Student: The target is a DUF1064 domain-containing protein from Alphaproteobacteria: MTQQRMSAAEYRAGKSKIEKPRKFRNEPIVVDGRRYASKREAAYCEELIQLEKAGRIGGLELQKRFPLLGPTGEVICVYVADAAFFDHEQGRLRVIDVKGAPETEAFKLKRKMMRVLKGIEVEVVR

The starting nanobody is: QVKLEESGGGLVQAGGSLRLSCAASERTSSNYAMAWFRQAPGAEREFVAVISNIIDYTYYADSVKGRFTISRDNAKVTVYLQMNNLKREDTAVYFCAVARYSRASREAEKYDYWGQGTQVTVSS

Folding the sequences together gives this model.
């Protein structure tokens, strides 16, 4: 008897269906005229808006674009952060990415480029 | 290598105003965060103000908020500190600081380049 492909758990269950890669499905949502890529992003960013109104953060920008440049000045790619703001309590610029799914390799690279090229540590919020 | 030159310090009566300037060498880029710190004799270096180049935002220490204004000249890497309604407690050496890679912060250790300082003395 030869073993089937699949994880150990799926193998023991005797599954015969084609195993698909699990895709994280983010449903876009609109809150007060603001478009978000997911409910998780909306919940976090809407709270940031309230924190700004309360004076806890300042200069809030959503969907902040960061062109990432090569040595000759050409744009290699663009990183888009979910939010950027100055945190009054921590006294520093913060750049936020809200993730409901595992980080893709492309995101990991962009995060490293942000640190190396911009000196910005992107904070991942789950 | 960035060289920073502060100017505009001096002696002023309490309630008066001064405007500090900090010019950076032409080797700096518009991607730098710029800040002012100050140090009174026998005290630790204290954050005064920062202007972010990433977001359109300025941030101030509570002790100077409403009296001081930080600004920058987009044509050159020059930062200013307009100081109004000066108090004796504002007497200090004022330092300009630059953080490479756009990292605005109130923490002095986050800044890569510093000026020599300019003395501000507020008399009664």
């Amino acid at each position: 008897m030869t073993q089937q492909r699949m994880s150990a758990a799926e193998y023991r269950a005797g599954k015969s269906k084609i195993e698909k890669p699990r895709k994280f499905r983010n449903e876009p949502i609109v809150v007060d005229g603001r478009r978000y890529a997911s409910k998780r992003e909306a919940a976090y960013c809407e709270e940031l808006i309230q924190l700004e109104k309360a004076g806890r953060i300042g200069g809030l920008e959503l969907q902040k674009r960061f062109p990432l440049l090569g040595p000759t000045g050409e744009v290699i790619c663009v990183y888009v952060a979910d939010a950027a703001f100055f945190d009054h309590e921590q006294g520093r610029l913060r750049v936020i990415d809200v993730k409901g799914a595992p980080e893709t390799e492309a995101f990991k690279l962009k995060r490293k480029m942000m640190r190396v090229l911009k000196g910005i540590e992107v904070e991942v919020v789950r | 290598q960035v060289k920073l030159e502060e100017s505009g310090g001096g002696l002023v009566q309490a309630g008066g105003s001064l405007r500090l300037s900090c010019a950076a060498s032409e080797r700096t880029s518009s991607n730098y965060a710029m800040a002012w710190f100050r140090q009174a004799p026998g005290a630790e270096r204290e954050f005064v103000a920062v202007i972010s180049n990433i977001i359109d935002y300025t941030y101030y220490a509570d002790s100077v908020k409403g009296r001081f204004t930080i600004s920058r000249d987009n044509a050159k890497v020059t930062v200013y500190l307009q100081m109004n309604n000066l108090k004796r407690e504002d007497t200090a050496v004022y330092f300009c600081a630059v953080a490479r890679y756009s990292r605005a912060s109130r923490e002095a250790e986050k800044y890569d380049y510093w000026g020599q300082g300019t003395q501000v003395t507020v008399s009664s």

Tutor: All structures and binding changes here are computed, not measured, and reflect how a prediction model rates each variant's interface.

Student: Numbering the nanobody sequentially, what happens with D56->T, Y59->R and R103->I?

Tutor: Predicted affinity is far lower, with no reliable binding pose. In CDR2, Y59 lay against target F86 and H88 and hydrogen-bonded to the H88 backbone, while D56 only grazed target E61. In CDR3, R103 touched target G119. Losing the aromatic ring may matter, but the edits can't be separated.

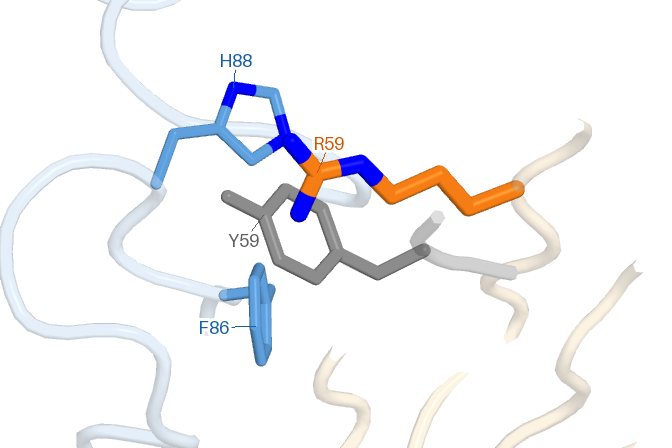
Y59->R beside target F86 and H88, with the old side chain gray, the new one orange and target residues blue. Here and below, any dashes link polar atoms that lie close in one sampled model; some don't hold up in repeat predictions, and the text doesn't count them.

Student: What about I55->T alone?

Tutor: Computed binding drops sharply, and no convincing pose remains. This CDR2 isoleucine nestles among target G59, E61, A84, F85, F86 and L93. Threonine is also branched, but smaller and polar, so the site probably needs hydrophobic bulk.

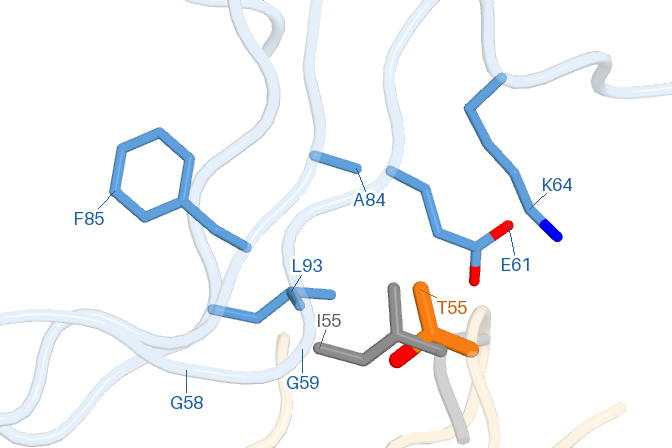
I55->T among target E61, A84, F85 and L93.

Student: And S52->D, in CDR2?

Tutor: The modelled interface improves. Serine had no consistent contact, whereas aspartate rests against target L93. Leucine offers the charge no partner, so extra reach or a change in loop shape may be responsible. This design becomes the parent.

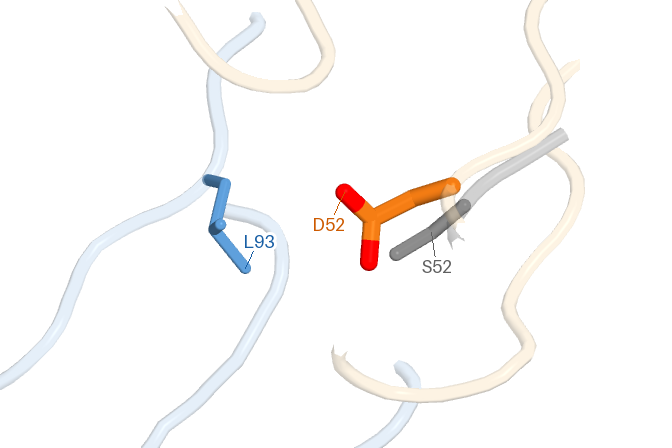
S52->D next to target L93.

Student: What do D52->P, S105->R and R106->P do?

Tutor: They are strongly disfavored by the calculation, leaving the pose uncertain. Besides D52's contact, the parent has hydrogen bonds from S105 to the target's G91 backbone and from R106 to its H88, E89 and G91 backbone. Proline lacks both arginine's donors and a backbone NH, which could undo that network.

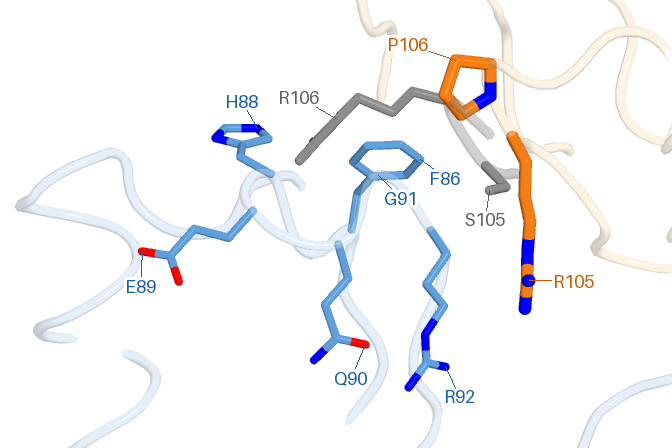
R106->P and S105->R by the target's H88 to R92 stretch.

Student: How about V50->M, Y59->S and R106->Y?

Tutor: Computed binding goes down. M50 still meets target F86, but S59 loses that ring and only brushes H88. Y106 contacts target F86 and G91 and bonds to H88, without reproducing arginine's network. D52's packing and A104's backbone bond with target L93 also disappear.

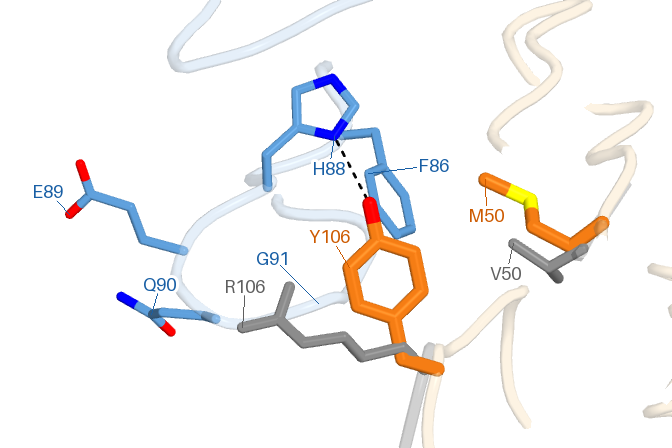
R106->Y and V50->M near target F86, H88 and G91.

Student: And I54->L?

Tutor: Predicted affinity is lower. Leucine keeps this CDR2 position's backbone bond to target K64 and its contacts with F66 and I120, but loses L93. The two side chains are isomers, so branching near the backbone probably fits better.

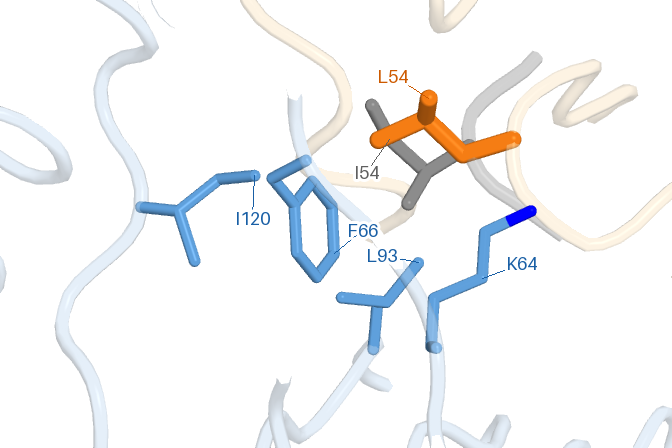
I54->L among target K64, F66, L93 and I120.

Student: What comes of I55->A, Y57->E and R106->G?

Tutor: The modelled interface deteriorates greatly, with no dependable pose. Alanine removes most of I55's bulk, and glycine removes R106's side chain. Glutamate replaces a ring that covered target G58, G59 and F86 and bonded to H88. Any of these could be costly.

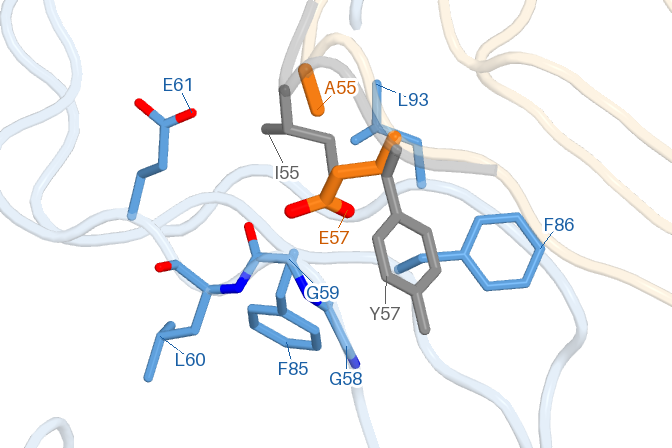
I55->A and Y57->E overlaid on the parent's pose, near target G59, E61 and F86.

Student: What about A104->G, in CDR3?

Tutor: It is disfavored by the calculation. The backbone bond with target L93 survives, but the contact with F86 goes with the methyl group. Added flexibility may also hurt.

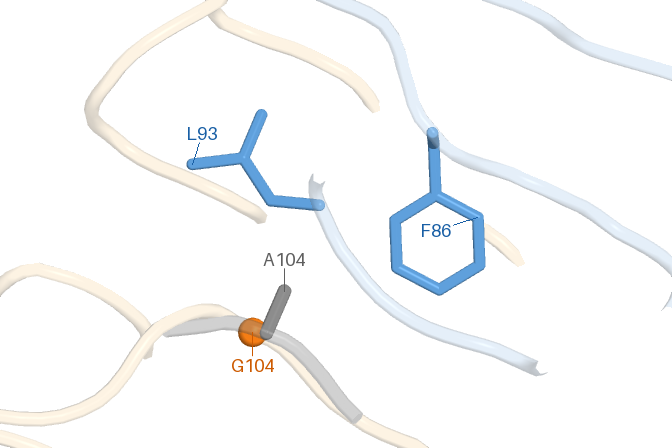
A104->G beside target F86 and L93.

Student: And I54->Y, I55->G and R103->I?

Tutor: Predicted affinity falls a long way, and the nanobody has no clear placement. Tyrosine may crowd I54's spot by target F66, while glycine strips away I55's packing. R103, which in this parent leans on target L93 and I120, changes too, so the blame is unresolved.

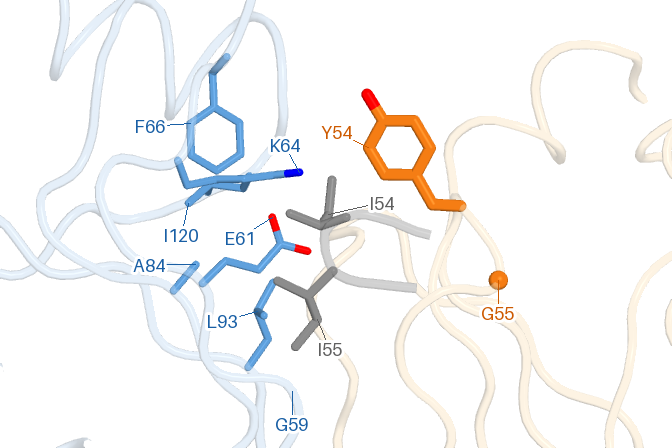
I54->Y and I55->G overlaid on the parent's pose, near target F66, A84 and L93.

Student: How do Y32->Q, V50->L and I55->E fare?

Tutor: Computed binding goes far down, without a trustworthy pose. Y32 in CDR1 had no stable contact, and V50 touched target F86. My main suspect is the glutamate, which puts a negative charge on a largely nonpolar patch beside target E61.

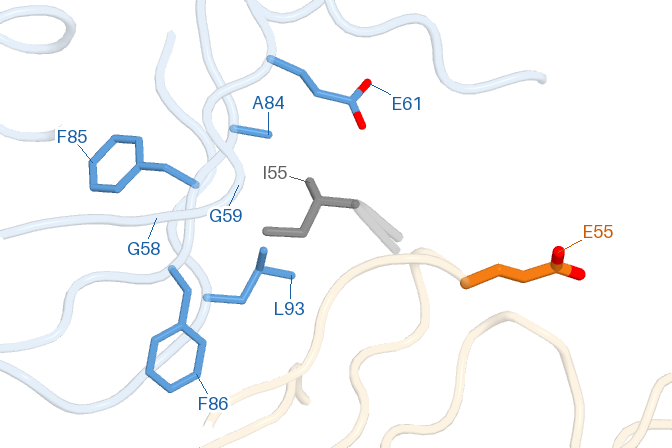
I55->E overlaid on the parent's pose, near target E61, A84 and F86.

Student: What does A104->P do?

Tutor: The modelled interface deteriorates. Proline still touches target F86, but the backbone bond with L93 is gone, as expected without an NH. V50 and I55 lose target F86, and D52 loses L93. A new bond from nanobody S30 to the target's L117 backbone apparently can't compensate.

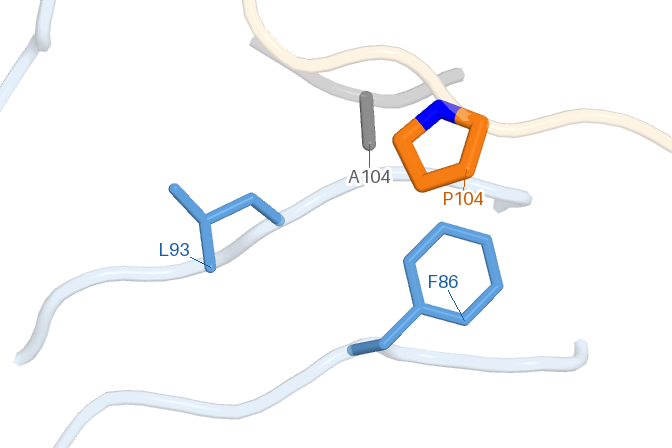
A104->P beside target F86 and L93.

Student: And Y32->E, Y57->T and Y59->L?

Tutor: The calculation strongly disfavors them and settles on no firm pose. Both CDR2 tyrosines lay against target F86, and both engaged H88. Threonine and leucine probably can't replace those broad rings, though Y32->E could contribute indirectly.

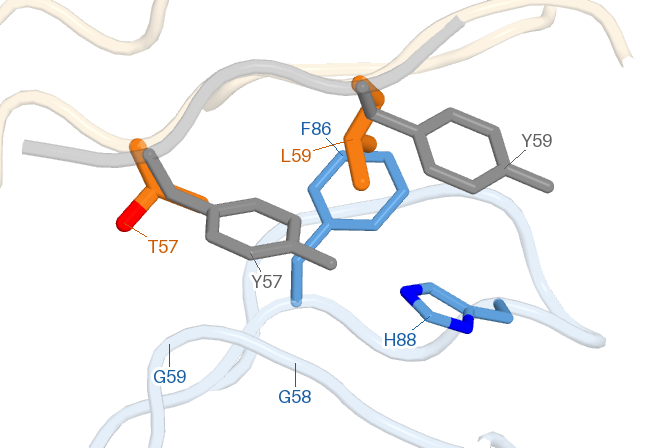
Y57->T and Y59->L overlaid on the parent's pose, near target F86 and H88.

Student: What about R106->H?

Tutor: Predicted affinity is lower. The packing and backbone bond with target G91 remain, but the bonds to the H88 and E89 backbone vanish. Histidine seems too short to reach them.

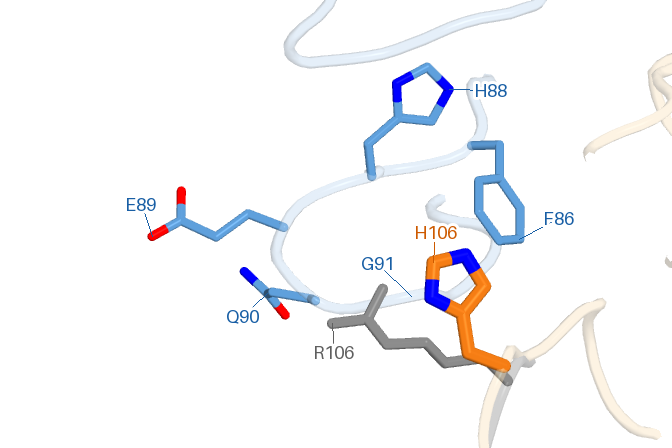
R106->H by target H88, E89 and G91.

Student: How about Y59->N, Y101->W and R106->G?

Tutor: Computed binding falls steeply, and no pose is credible. Y101 in CDR3 only skimmed target G119, so the likelier causes are losing Y59's ring and R106's side chain, which both engaged target H88.

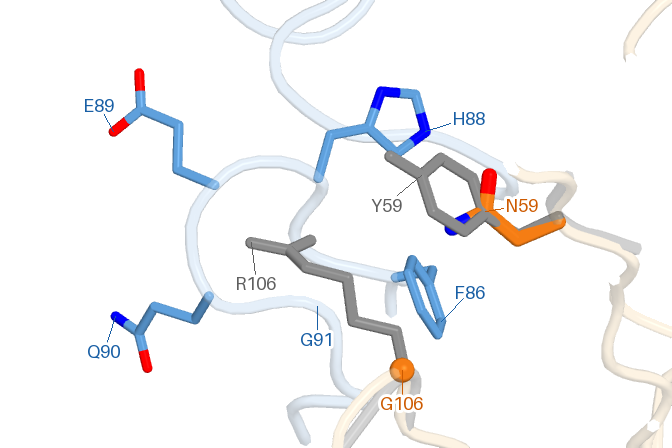
R106->G and Y59->N overlaid on the parent's pose, near target F86, H88 and E89.

Student: And I54->V, Y101->P and S102->E?

Tutor: Predicted affinity is higher. V54 keeps the bond to target K64 and the contacts with F66 and L93, though not I120. P101 only grazes target K118 and G119. Where S102 hardly met G119, E102 lies against target K118 and I120, and its charge may suit the lysine. All three edits pass into the new parent.

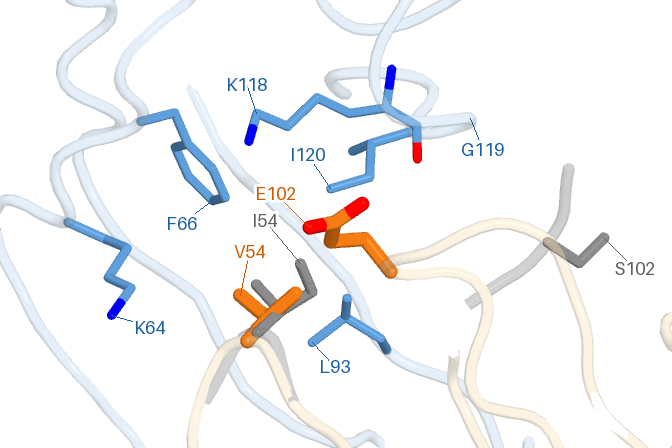
I54->V and S102->E near target F66, L93, K118 and I120.

Student: What happens with I55->R, Y59->R and R106->K?

Tutor: The modelled interface deteriorates badly, with no reliable pose. Long, charged arginines replace I55's compact hydrophobic group and Y59's ring, probably fitting poorly. Lysine keeps R106's charge but offers fewer hydrogen-bonding options.

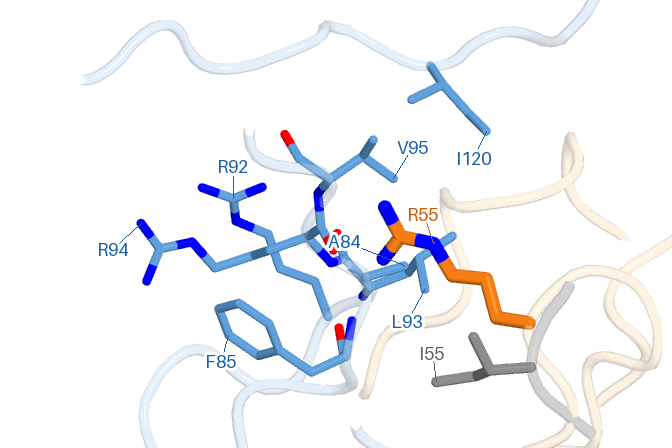
I55->R overlaid on the parent's pose, near target A84, F85 and L93.

Student: What about E102->S alone?

Tutor: Computed binding goes down. Serine gives up target K118 and I120 and scarcely reaches G119. V54 regains target I120, while I55 loses E61. So glutamate does contribute in this parent.

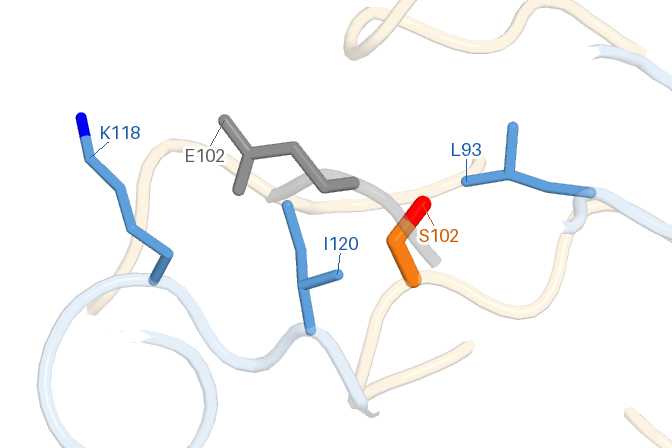
E102->S near target K118 and I120.

Student: And N53->G, A99->G and E102->S?

Tutor: This combination is favored by the calculation and is kept. S102 now hydrogen-bonds to the backbone of target G119 and E121, including a backbone-to-backbone bond with G119, and touches I120. V54 trades its bond to target K64 for packing there and on I120, and I55 also reaches K64. Positions 53 and 99 make no lasting contact before or after. Since serine alone was disfavored, one or both glycines probably let the loops settle differently.

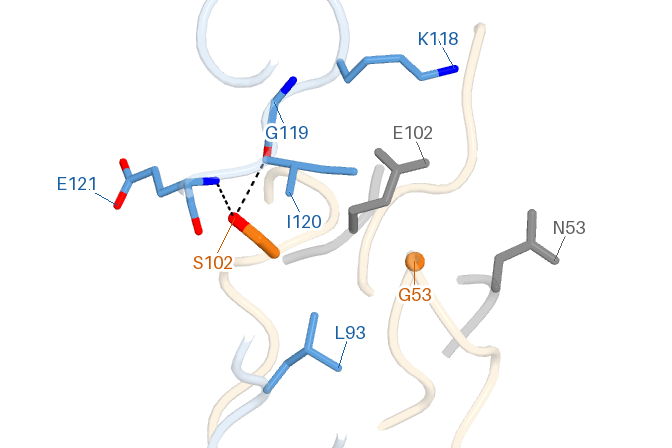
E102->S and N53->G with target G119, I120 and E121.

Student: Which design is best overall?

Tutor: That last one, with a confidently modelled interface and far higher predicted affinity than the start. It carries S52->D, N53->G, I54->V, A99->G and Y101->P, with serine restored at 102.

Its sequence is: QVKLEESGGGLVQAGGSLRLSCAASERTSSNYAMAWFRQAPGAEREFVAVIDGVIDYTYYADSVKGRFTISRDNAKVTVYLQMNNLKREDTAVYFCAVGRPSRASREAEKYDYWGQGTQVTVSS

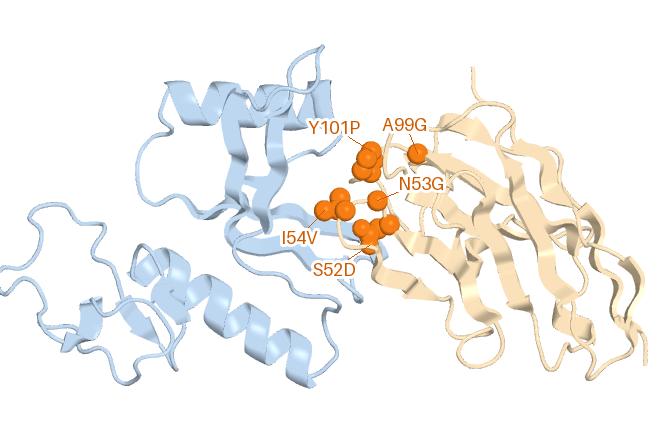
The final complex, target pale blue and nanobody pale orange, with side chains that differ from the start as orange spheres.

Student: So what does this target want?

Tutor: The predictions favor hydrophobic CDR2 packing around target F66, A84, F85 and L93, with isoleucine at nanobody position 55, valine or isoleucine at 54, and aspartate alongside at 52. Tyrosines at 57 and 59 cover target F86 and H88, though they were only replaced in groups.

In CDR3, they favor hydrogen bonds to the target's backbone: A104 with L93, S105 with G91, and R106 with H88, E89 and G91. Position 102 depends on context, preferring glutamate to serine without the glycines at 53 and 99, while serine does well with them.

They argue against small, polar or charged residues at 55, leucine at 54, glycine or proline at 104, and giving up the long arginine at 106.